The target is a GRAM domain-containing protein from Gammaproteobacteria.

Target sequence: MESQTIKSTVAAVQNGVARADGKLSLTVSDLSFVPYNTQLGLGPYSIPRGEITKVEKCLGKGGGIMPVTRDALRITLDGGKQFEFILANPEDWLALLTA

Starting nanobody, numbered sequentially along the chain: QVQLAETGGGLVQPGGARTLSCAASESISSFPLMGWYRQAPGKPRELVAEITSGGSTDYGDSLKGRFTISRDNAANTVNLQMNNLAPEDTALYYCNAERRDGGGFGEYWGQGTQVTVSS

Modelled complex:
Amino acid sequence: MESQTIKSTVAAVQNGVARADGKLSLTVSDLSFVPYNTQLGLGPYSIPRGEITKVEKCLGKGGGIMPVTRDALRITLDGGKQFEFILANPEDWLALLTA
Amino acid sequence: QVQLAETGGGLVQPGGARTLSCAASESISSFPLMGWYRQAPGKPRELVAEITSGGSTDYGDSLKGRFTISRDNAANTVNLQMNNLAPEDTALYYCNAERRDGGGFGEYWGQGTQVTVSS
């Protein structure tokens, strides 16, 4: 095995009103999300770290219009594709992803 | 307030074995993910092992085969069996637990327990 997991966490990916819980894992090369329930149609995602152009805090919406938490990150890729993850301690993940 | 307490650290000779235990102030079944991390001086914190509430495990790449994580529901602990310890395993070992908390997630850490492998 060529990569060490630096950190993993329970997270939820959100896309509009849809969201799925899963495990978010970081290695030196990739950020990966594997949903716990594959029937929800969100993920898995494998994000090469070299394609990430921006990481910022955002609001978690819990599948509705109103925010339910401030503990979320938005990750922007080359070409403009974005992923949003609700997770604990987003500042720690922001630091890891921008280091 | 969730509290995690690590026990089992200390001084051990090379080649030795040690079991670390993490006791939780709430049922460990309430945490879909629990695990152990470690940090040696001057190095980043790294994943050692993690276990889901369903019993699935994952290990840091360099630790495979020497370390085993398990859940003990009767004792309400998550345990790390460490075998064939080397000086490179000297570190502060932390218990970690995570679950849903309101609209987001909570992440909880213990204070850490020191494992020192003499050279």

All structures and outcomes below are computed predictions, and none has been checked by experiment.

## Mutant 1: D58N+R100W

The nanobody's D58 (CDR2) forms a salt bridge with target K23, while R100 (CDR3) pairs with target D21 close to the like-charged R19. Replacing both is predicted to be strongly deleterious. No reliable binding pose emerges, possibly because two salt bridges disappear at once.

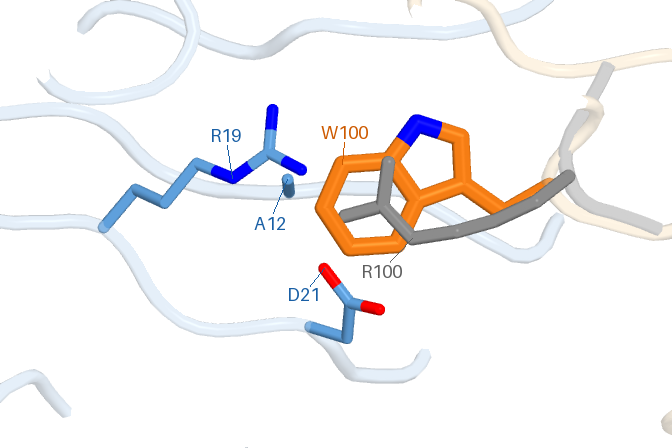
R100W overlaid on the earlier pose near target A12, R19 and D21, with the old side chain gray, the new one orange and target residues blue. The close-ups each come from a single predicted structure, whose polar contacts are dashed; the description keeps to bonds found in a majority of the models.

## Mutant 2: R100W

Here D58 stays, and only the arginine facing target D21 changes. This too is predicted to be strongly deleterious, again without a dependable pose. Tryptophan cannot replace the ion pair, and in this background it apparently offers too little in return.

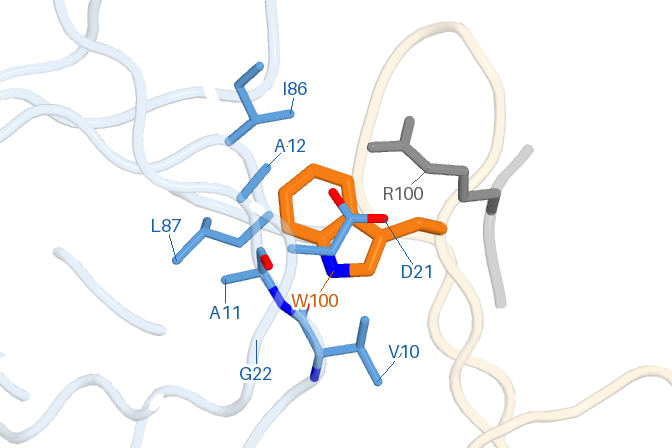
R100W overlaid on the earlier pose near target V10, A12, D21 and I86.

## Mutant 3: E98N+R100W

R100W is now paired with a substitution at CDR3 residue E98, which hydrogen-bonds to target T9 and the V10 backbone. The combination is predicted to be strongly beneficial and becomes the current lead.

N98 keeps the T9 hydrogen bond and packs against T9 and V10, while W100 rests on target Y36. Comparison with mutant 2 shows that E98N makes the difference when W100 is present. Plausibly, a neutral amide is easier to bury than a carboxylate, especially once the nearby arginine is gone.

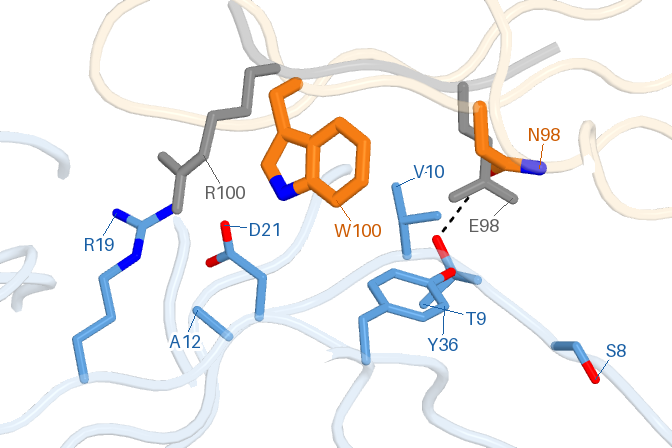
E98N+R100W with target T9, V10, D21 and Y36.

## Mutant 4: P32A+N98D

P32 (CDR1) and N98 both lean on target V10, and N98 also bonds to T9. The pair is predicted to be highly deleterious. D98 hydrogen-bonds to T9 and the V10 backbone, but A32 hardly reaches V10, and binder F105 loses target A12. Either the restored negative charge or the missing proline could be responsible.

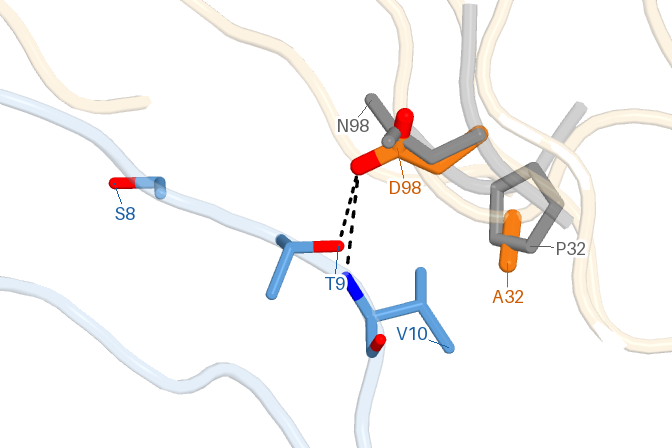
P32A+N98D beside target S8, T9 and V10.

## Mutant 5: G106T

G106, in CDR3, only grazes target A88. Threonine here is predicted to be strongly deleterious. It gets no better hold on A88, and contacts shift elsewhere, with binder Y37 losing its packing on target K7. The loop may need glycine's backbone freedom.

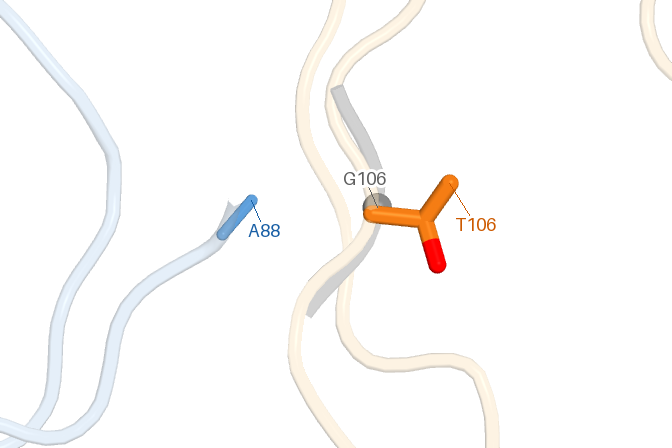
G106T next to target A88.

## Mutant 6: D58E+R99D

In the current lead, D58 hydrogen-bonds to target T5, and R99 (CDR3) brushes V10. Together these substitutions are predicted to be markedly deleterious. E58 forms a salt bridge with target K23, but D99 makes no lasting contact and binder E50 loses its hydrogen bond to S8. A new salt bridge does not guarantee a better design.

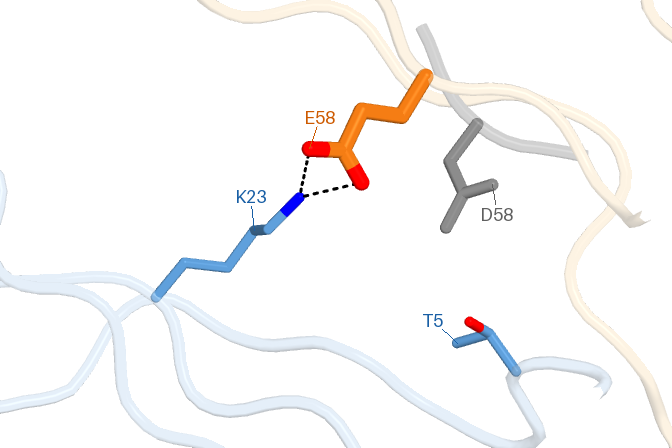
D58E with target T5 and K23.

## Mutant 7: G103I

CDR3 residue G103 makes only glancing contact with target V68 and T69. Isoleucine is predicted to be deleterious. It does pack against both, so the contacts do not explain the result; its β-branched shape may suit this loop poorly.

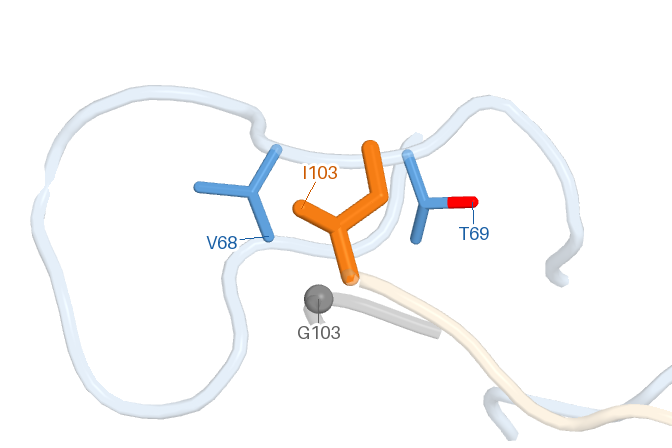
G103I beside target V68 and T69.

## Mutant 8: G106I+E107L

G106 lies by target A88. Its CDR3 neighbor E107 forms a salt bridge with target K7 and a hydrogen bond with N89, though it sits near the acidic D92. The double substitution is predicted to be strongly deleterious, with no credible pose. Leucine can make neither polar interaction, and isoleucine may restrict the backbone.

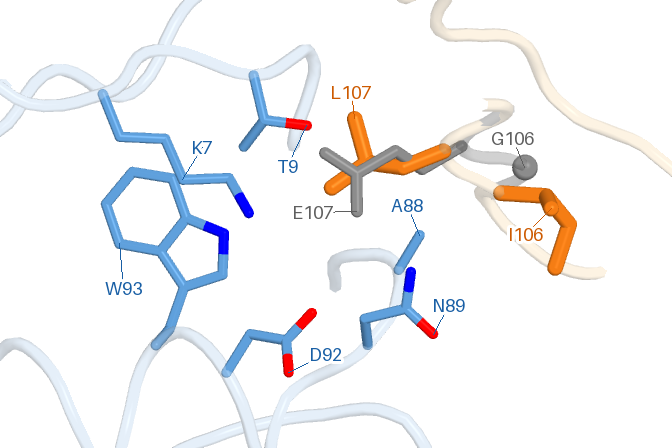
G106I+E107L overlaid on the earlier pose near target K7, A88, N89 and D92.

## Mutant 9: N98R

N98 fits against target T9 and V10, hydrogen-bonding to the former. Arginine is predicted to be severely deleterious, and the complex has no reliable pose. A long, charged side chain probably cannot fit where the small amide does.

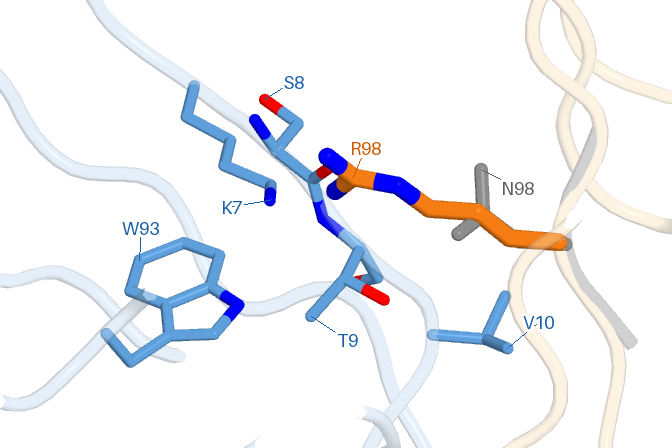
N98R overlaid on the earlier pose near target K7, S8, T9 and V10.

## Mutant 10: D101R+G103W

D101 (CDR3) has no persistent target contact, and G103 just skims target V68 and T69. This pair is predicted to be beneficial and takes over as the current lead.

W103 packs on V68, and its backbone hydrogen-bonds to target R19, while R101 makes no steady contact. A flat ring may suit this surface better than isoleucine did, although the charge reversal at 101 could also contribute.

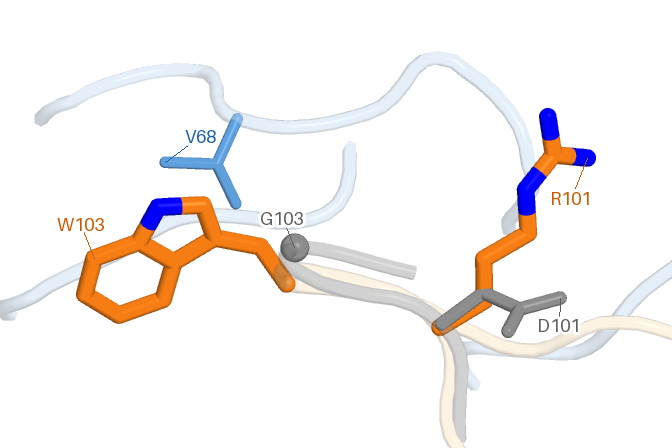
G103W+D101R with target V68.

## Mutant 11: L33V+F105W

L33 (CDR1) covers target S8, T9, V10 and K23. F105 (CDR3) sits in a hydrophobic patch of target V10, A11, A12, I86 and L87. Changing both is predicted to be strongly deleterious, leaving the pose uncertain. Valine may be too short, tryptophan too bulky, or both.

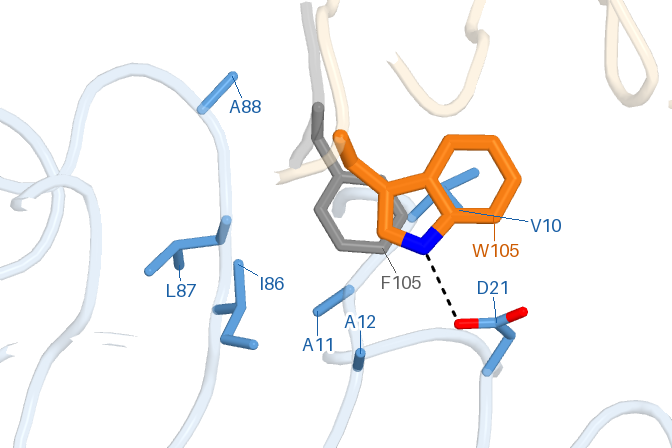
F105W with target V10, A11, A12, I86 and L87.

## Mutant 12: G104F

G104, in CDR3, makes only slight contact with target I86. Phenylalanine is predicted to be beneficial, and this mutant becomes the current lead.

F104 itself has no stable target contact. Instead, binder P32 gains packing on target Y36, W103 packs on R19, and the backbone hydrogen bond to R19 passes from W103 to G102. The benefit is probably indirect, through the shape of the loop.

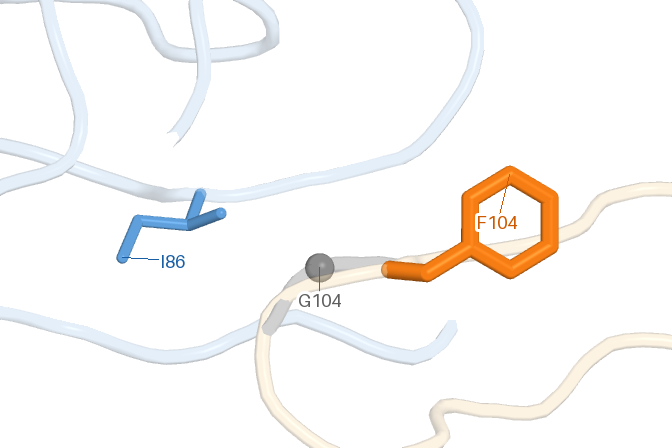
G104F near target I86.

## Mutant 13: G102Y+W103G

The backbone of G102 bonds to target R19, and W103 now spans target R19, K61, G62, V68 and I86. The substitutions are predicted to be strongly deleterious. Y102 finds no steady partner, G103 merely grazes target M66, and binder W100 loses its packing on V10 and D21. Moving the aromatic ring one position earlier seems to unseat the loop.

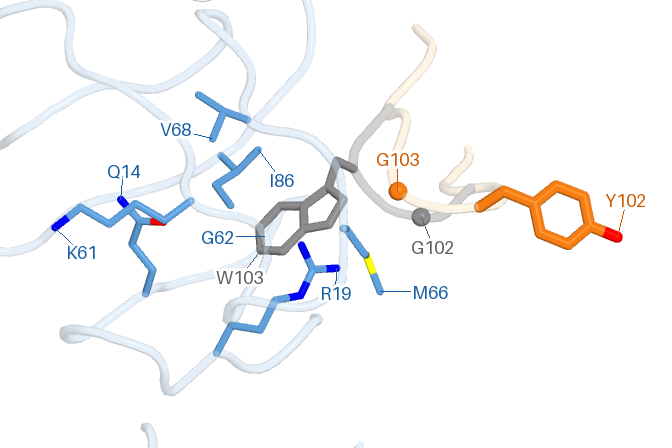
G102Y+W103G with target R19, K61, G62, M66, V68 and I86.

## Mutant 14: L33W+E107L

L33 packs along target S8 to V10 and against K23, while E107 engages K7 and N89. This combination is predicted to be highly deleterious and yields no trustworthy pose. Tryptophan may crowd the target strand, and leucine again removes two polar interactions, so either could account for it.

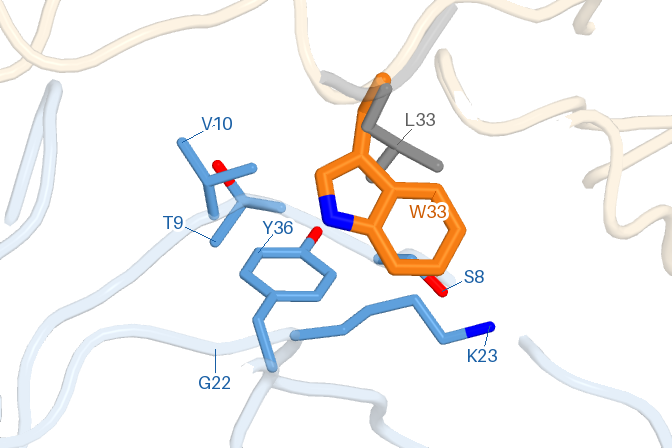
L33W overlaid on the earlier pose near target S8, T9, V10 and K23.

## Mutant 15: R99M+W103L

R99 lightly touches target V10, whereas W103 covers the broad surface around R19 and V68. The pair is predicted to be deleterious. M99 remains peripheral, L103 packs only on target G62, and binder P32 trades Y36 for V10. Lost coverage at 103 is the likelier cause, though it is not isolated.

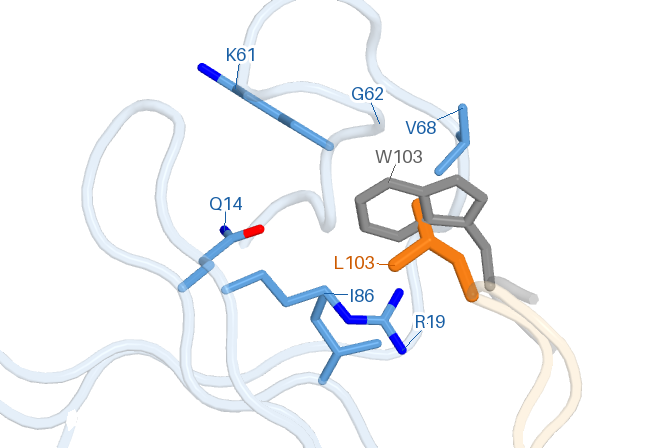
W103L with target R19, K61, G62, V68 and I86.

## Mutant 16: N98F+F105S

N98 bonds to target T9, and F105 fills the patch between V10 to A12 and I86 to A88. These substitutions are predicted to be strongly deleterious, with no convincing pose. Phenylalanine cannot make asparagine's hydrogen bond, and serine would leave the hydrophobic patch largely uncovered.

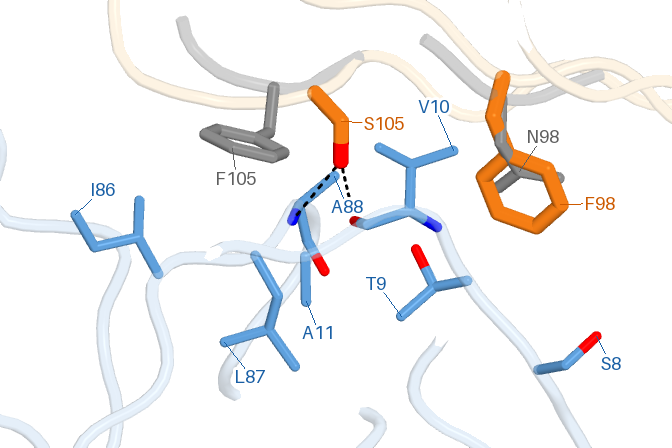
N98F+F105S overlaid on the earlier pose near target T9, V10, I86 and L87.

## What the predictions favor

The best design is mutant 12, which carries E98N+R100W+D101R+G103W+G104F. It is predicted to be far better than the starting nanobody, with a confidently modelled interface.

Final sequence: QVQLAETGGGLVQPGGARTLSCAASESISSFPLMGWYRQAPGKPRELVAEITSGGSTDYGDSLKGRFTISRDNAANTVNLQMNNLAPEDTALYYCNANRWRGWFFGEYWGQGTQVTVSS

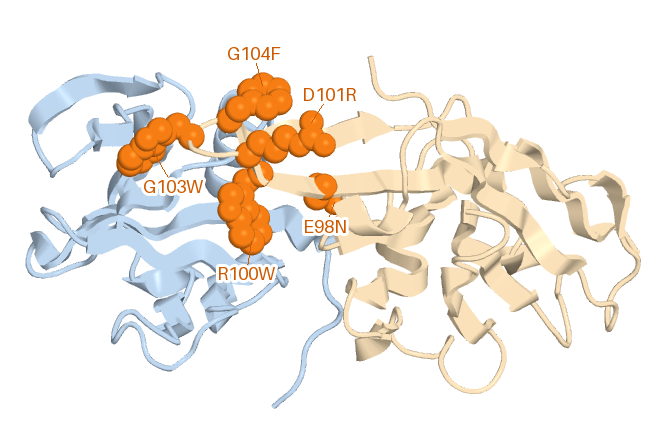
The final complex, with the target pale blue, the nanobody pale orange and side chains that differ from the start as orange spheres.

The predictions favor a close fit along the target's K7 to V10 strand: a small, neutral hydrogen-bonding residue at binder position 98, leucine at 33, and Y37 and E50 bonding to target S8. Acidic E50 and E107 pair with target K23 and K7.

Aromatic residues carry much of the rest. F105 occupies the hydrophobic patch, W103 spreads from target R19 to V68, and W100 contacts V10, D21 and Y36. F104 appears to help indirectly.

The predictions argue against W100 while E98 remains, arginine at 98, isoleucine at 103 and threonine in place of G106. Resizing L33 or F105, replacing G102 and making E107 hydrophobic also look risky, although those changes appear only in combinations.